User: What surface does this nanobody cover on its target, a DUF1285 domain-containing protein from Pseudomonadota?

Target: MAIAADGTWYHEGVPIKRTELWQLFAGILRREGDSEFYLVTPVEKCRVKVVLHPLIIIDFSSSVGTDGPQLSASLNAGGCFPVSADYPLKPESRAGGAAYIELPHGLTALCSRSAWYRLVDMADEAHSIVSHGSRFFLA

Starting nanobody: QVQLVESGGGLVQAGGSLRLSCAASGSISSANFIGWYRQAPGKQRELVAAILFKSDIKYADSVKGRFTLSRDNAKNTVYLQMNSLKPEDTAVYYCNVLIGGDYWGQGTQVTVSS

This is the structural model for those sequences.
């Protein structure tokens, strides 16, 4: 099992095209103490080769809360995460200036091209995003 | 440092209109947040309207359809057009801008009589 740099899942060199199938696998994906990724079940764990990041941010949405602006990241595997000190945005130097978010279970998600361009358009003159009371630099 | 000065408050009868202005001492066009808050005596400060991430405009439910947030980047000014005013809109209105730092104006009083 492998996940390509663009987030495509492969089984024995063949792309998994059924979205519901690889999303199910994403739900049991964990980064372990050896910094490797595994599909973890009650009875076994299977190593997954991850080329860059295991997940993809496909969109952002915004709202206002007690601490001011709030930005939320939507993932290709489903679910949303607040851009916050618990789930920080960080620059990814290997991806030509994109950003990624840190997630539970040691996982990460890289901005898609369209999500990245939206994020850059949102950023201030310092190339930063304030969300949930914290400031994150995109470069 | 950015300085913010609110104006346009005053006394108005219910059903009337006011336009609040927030003039900034420098450019705020790239701000992550530009917003209006209000605080009535004995109550917590609450969000009224905001521009998020330069383009996403949000309103409190209590003011939707009555208030309109806008800006003039050339004048470094943000406006709150308040229509169909009600006595419960009576408060001090504050401008807040997040641009490198967190900046607040001193507030402008709005009083809506019945």

Expert: It covers a largely hydrophobic patch formed by the target's Val64, Pro69, Leu71, Ile129 and Val130, all in strands, and Met122 in a helix. Polar target residues, including Ser62, Asp124 and Glu125, lie alongside. Numbering is sequential along each chain and follows no antibody scheme. All structures and binding effects here are computed rather than measured, so they may be mistaken.

User: Call the best design so far the template. What happens when the binder's Phe33 is changed to Pro?

Expert: Phe33, in CDR1, rests against the target's Val64 and Pro69. The mutation is predicted to impair binding. No reliable pose emerges, probably because proline removes the aromatic surface and constrains the backbone.

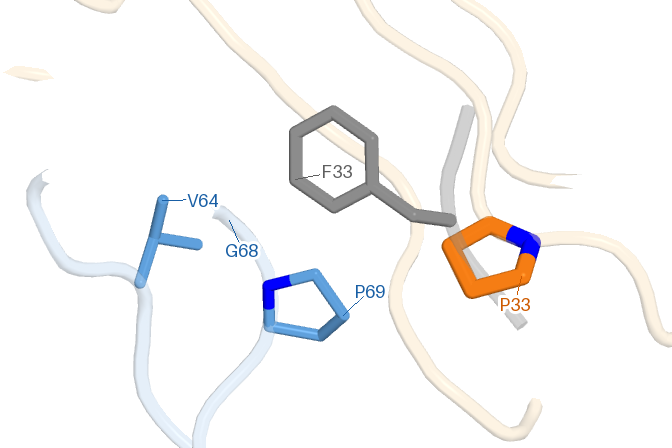
Phe33 to Pro, with the old side chain in gray, the new in orange, and target Val64, Gly68 and Pro69 in blue. Each close-up shows one of several predicted models, with close polar atoms joined by dashes; some don't hold up in repeat predictions, and the text doesn't count them.

User: What about Ser30 to Leu?

Expert: Ser30, also in CDR1, lies against the target's loop residues Asp124 and Glu125. Leucine ranks lower than the template. The binder cannot be placed with confidence, and a larger, greasy side chain may be a poor partner for this acidic loop.

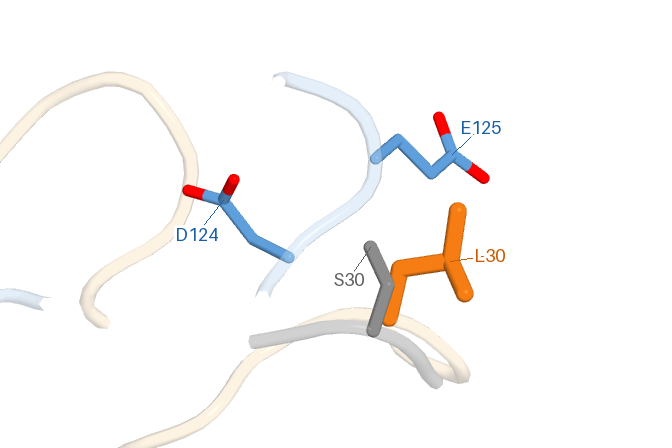
Ser30 to Leu, with target Asp124 and Glu125.

User: And Ser30 to His?

Expert: This replaces the same small contact with Asp124 and Glu125, and it too is predicted to impair binding. The pose is uncertain. Since histidine is polar, bulk may be the problem it shares with leucine.

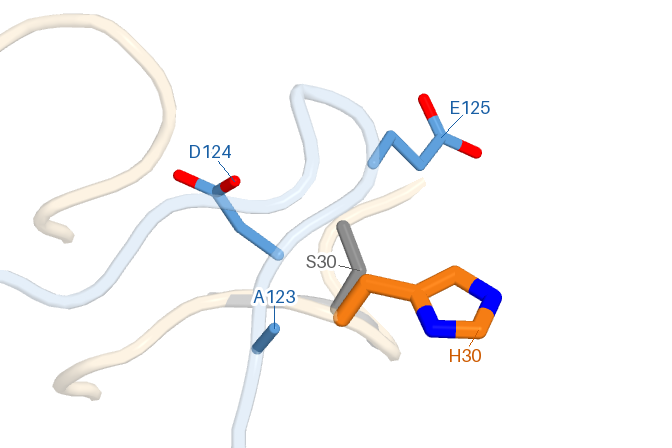
Ser30 to His, with target Ala123, Asp124 and Glu125.

User: How does Phe33 to Lys fare?

Expert: The ring covering the target's Val64 and Pro69 gives way to a flexible, charged chain. The variant ranks lower and has no dependable pose. Together with the proline result, this suggests that the ring's hydrophobic contact matters.

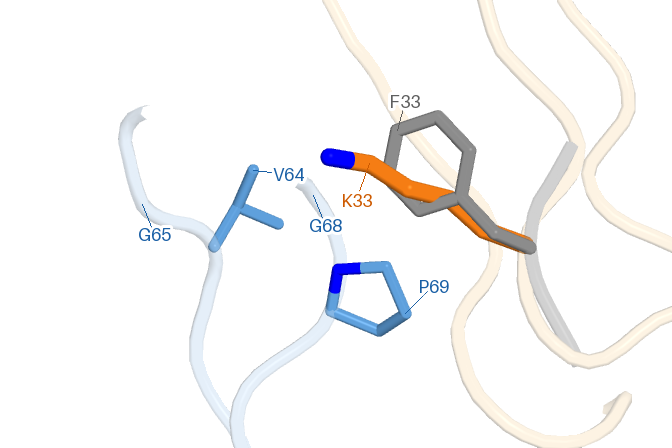
Phe33 to Lys, with target Val64, Gly65, Gly68 and Pro69.

User: What does Ser30 to Thr do?

Expert: It adds a methyl group to the residue beside the target's Asp124 and Glu125. Predicted binding is about unchanged, so the template keeps serine. Thr30 retains both contacts and hydrogen-bonds to the Glu125 backbone, while the binder's Leu52 loses touch with target Pro69. A small hydroxyl side chain seems to be tolerated, and the gain and loss may cancel.

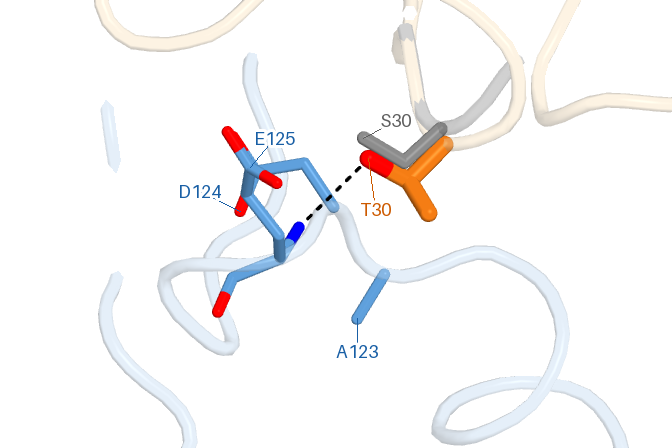
Ser30 to Thr, with target Ala123, Asp124 and Glu125.

User: In CDR2, what comes of Leu52 to Phe?

Expert: Leu52 sits against the target's Ser62, Ser63, Val64 and Pro69. With phenylalanine, the design ranks lower. No clear arrangement is predicted, perhaps because the rigid ring is too large to fit against these strands.

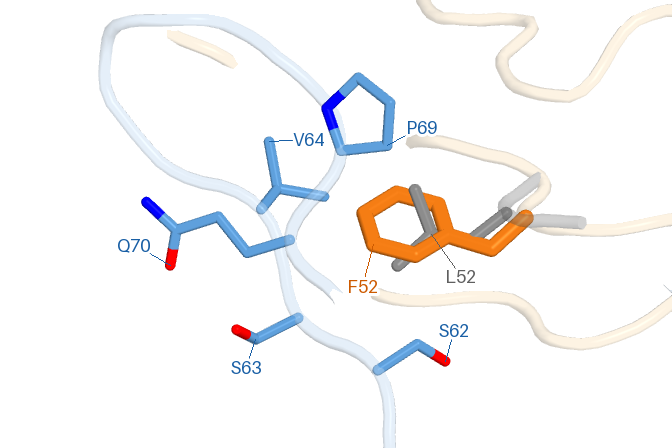
Leu52 to Phe, with target Ser62, Ser63, Val64, Pro69 and Gln70.

User: And Asn32 to Trp?

Expert: Asn32, in CDR1, touches the target's Ile129 and Val130 and hydrogen-bonds to the Val130 backbone. Tryptophan is predicted to impair binding. Its contacts are uncertain, but a bulky indole probably cannot reproduce the small amide's bond to the strand.

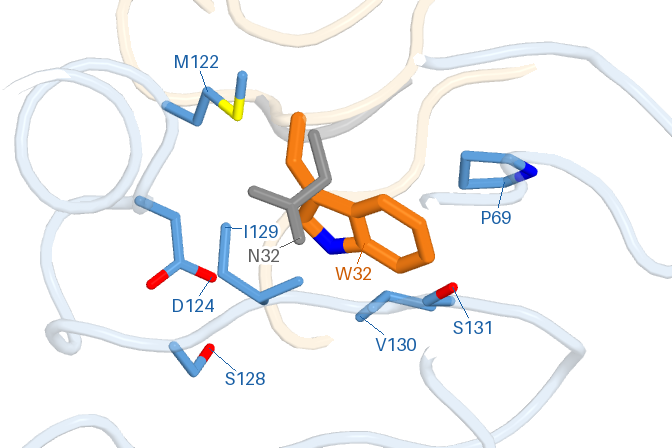
Asn32 to Trp, with target residues including Met122, Ile129 and Val130.

User: What happens with Lys54 to Phe?

Expert: Lys54, in CDR2, lies against the target's Met122 and hydrogen-bonds to the backbone of Asp121 and Ala123. This round's variant ranks lower, with no trustworthy pose. Lysine's amine suits the carbonyls exposed at a helix end, and losing those bonds is the likely cost.

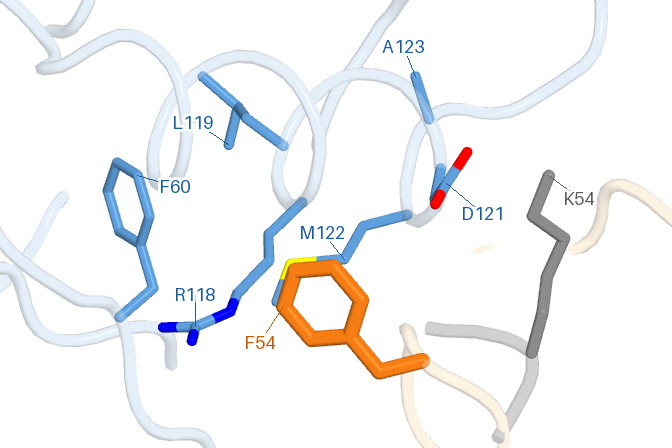
Lys54 to Phe, with target residues including Asp121, Met122 and Ala123.

User: How about Leu52 to Ile?

Expert: The side chain facing the target's Ser62, Ser63, Val64 and Pro69 keeps its size but branches nearer the backbone. The mutation is predicted to improve binding, and this design becomes the template. Ile52 touches the same residues, while its neighbor Phe53 gains contact with target Gln70. The branching may seat CDR2 better, though position 52's own contacts do not explain the gain.

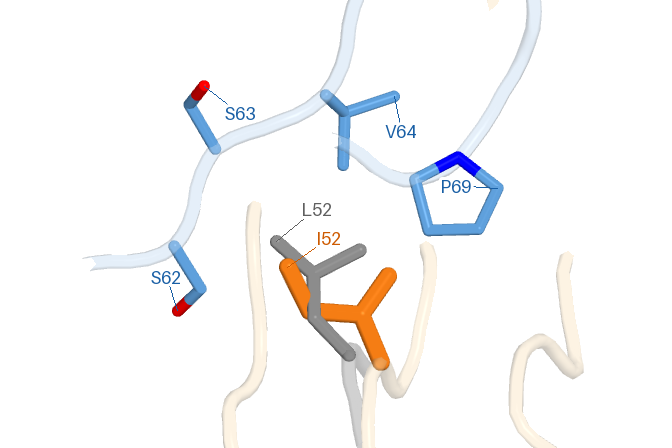
Leu52 to Ile, with target Ser62, Ser63, Val64 and Pro69.

User: What does Phe53 to Tyr do?

Expert: Phe53, in CDR2, nestles among the target's Ser62, Pro69, Gln70, Leu71, Met122 and Ile129. Tyrosine ranks far higher and joins Ile52 in the template. It keeps those contacts and adds hydrogen bonds to the backbone of target Gln70 and Val130. The binder's Gly100 also regains a backbone bond to target Arg135 that the starting design has. The hydroxyl probably anchors the ring by satisfying backbone groups within the hydrophobic patch.

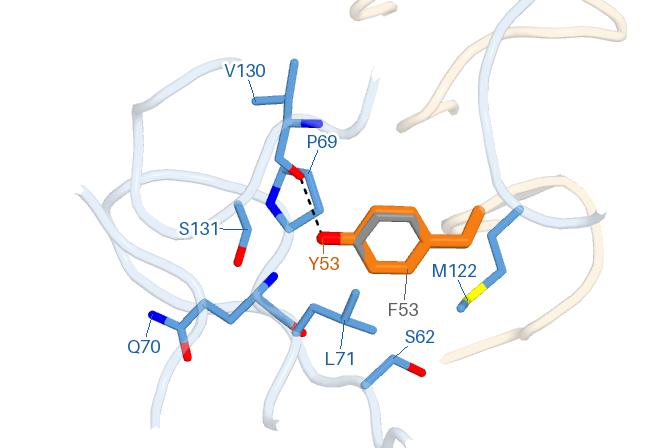
Phe53 to Tyr, with target residues including Gln70, Leu71, Met122 and Val130.

User: In CDR3, what about Leu98 to Phe?

Expert: Leu98 meets the target's Pro69 and Val130. Phenylalanine is predicted to impair binding severely. The complex has no reliable pose, which suggests too little room for a ring here.

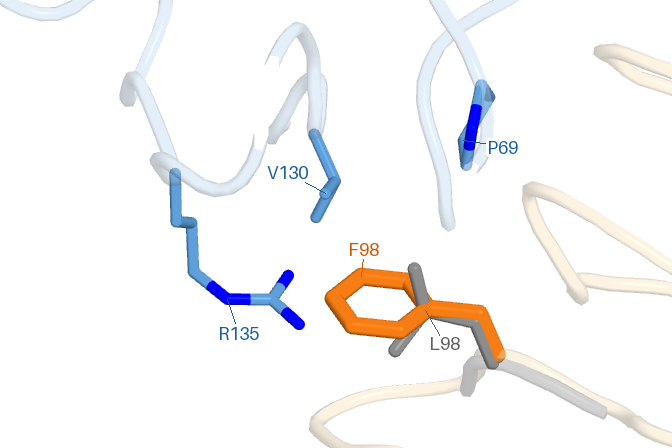
Leu98 to Phe, with target Pro69, Val130 and Arg135.

User: And Ile52 to Val?

Expert: This trims one carbon from the side chain against the target's Ser62, Ser63, Val64 and Pro69. The design ranks far lower than the template. The binder adopts a different pose, in which Val52 only grazes target Phe137. Isoleucine's extra reach may be needed to hold CDR2 in place.

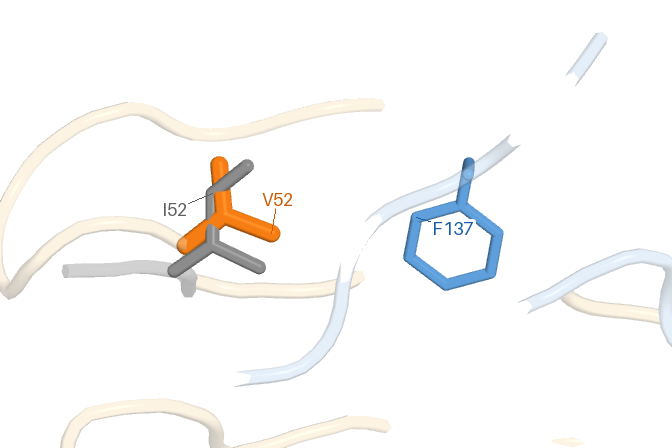
Ile52 to Val, with target Phe137.

User: How does Ile52 to Thr compare with the template?

Expert: A shorter, polar residue replaces isoleucine on that same strand surface, and it is predicted to impair binding greatly. The pose again changes, leaving Thr52 without a consistent target contact. Since valine also fares poorly, lost volume may matter more than added polarity.

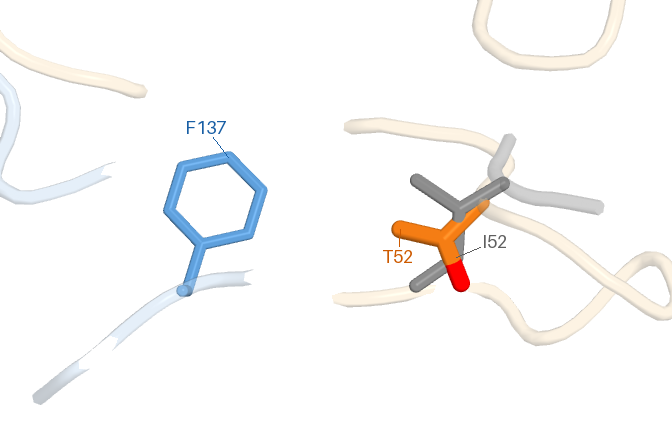
Ile52 to Thr, with target Phe137.

User: What comes of Tyr53 to Gln?

Expert: Tyr53 fills the space by the target's Pro69, Leu71, Met122 and Ile129 and bonds to the Gln70 and Val130 backbone. Glutamine ranks far lower. No convincing pose is found, so hydrogen-bonding ability without the ring's broad surface appears insufficient.

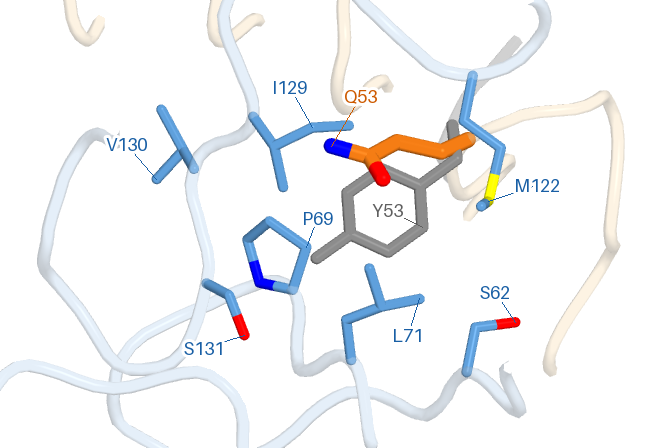
Tyr53 to Gln, with target residues including Pro69, Leu71, Met122 and Ile129.

User: And Leu98 to Ile?

Expert: This reshapes the side chain on the target's Pro69 and Val130 without enlarging it. The mutation is predicted to improve binding and enters the template. Ile98 keeps both contacts, and the binder's Ser30 gains a hydrogen bond to the target's Glu125 backbone. A subtle change in seating may be responsible, as the local partners are the same.

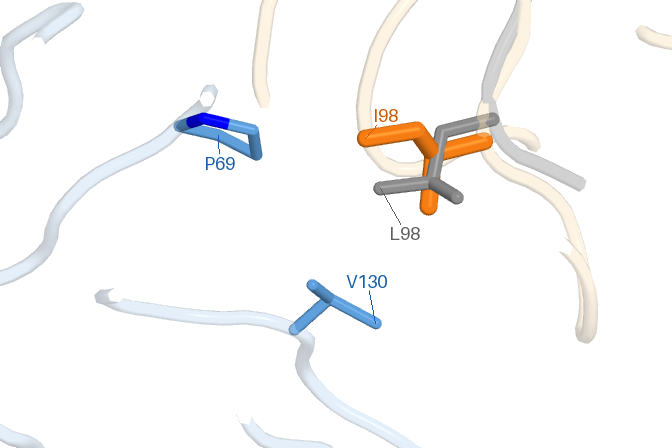
Leu98 to Ile, with target Pro69 and Val130.

User: Which design ranks highest overall?

Expert: The one carrying Leu52 to Ile, Phe53 to Tyr and Leu98 to Ile, which ranks far higher than the start.

Its sequence is: QVQLVESGGGLVQAGGSLRLSCAASGSISSANFIGWYRQAPGKQRELVAAIIYKSDIKYADSVKGRFTLSRDNAKNTVYLQMNSLKPEDTAVYYCNVIIGGDYWGQGTQVTVSS

Its interface is predicted with confidence. Tyr53 keeps its hydrogen bond to target Val130, though the one to Gln70 is absent from this model. The binder's Asn32 also bonds to the target's Met122 backbone, and the binder's Lys58 bonds to the Ser62 backbone while touching Val64.

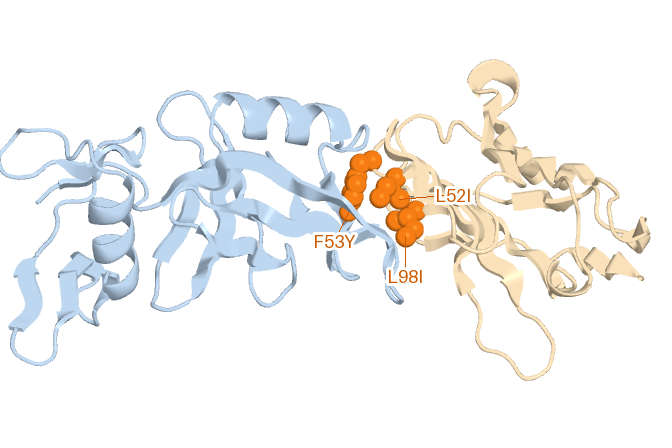
The whole final complex, with the target pale blue, the binder pale orange, and the side chains of Ile52, Tyr53 and Ile98 as orange spheres.

User: So what does this target want from a binder?

Expert: The predictions favor closely fitted hydrophobic side chains, supported by hydrogen bonds to the target's backbone. Binder position 53 is central, and tyrosine supplies both features there. Isoleucine is preferred at 52 and 98, both touching target Pro69, and Phe33 is worth keeping over Val64 and Pro69. Around this core, the models favor serine or threonine at 30 and retaining Asn32 and Lys54 as backbone partners.

They disfavor bulky residues at 30 and 32, phenylalanine at 52, 54 or 98, shorter side chains at 52, and loss of the ring at 33 or 53.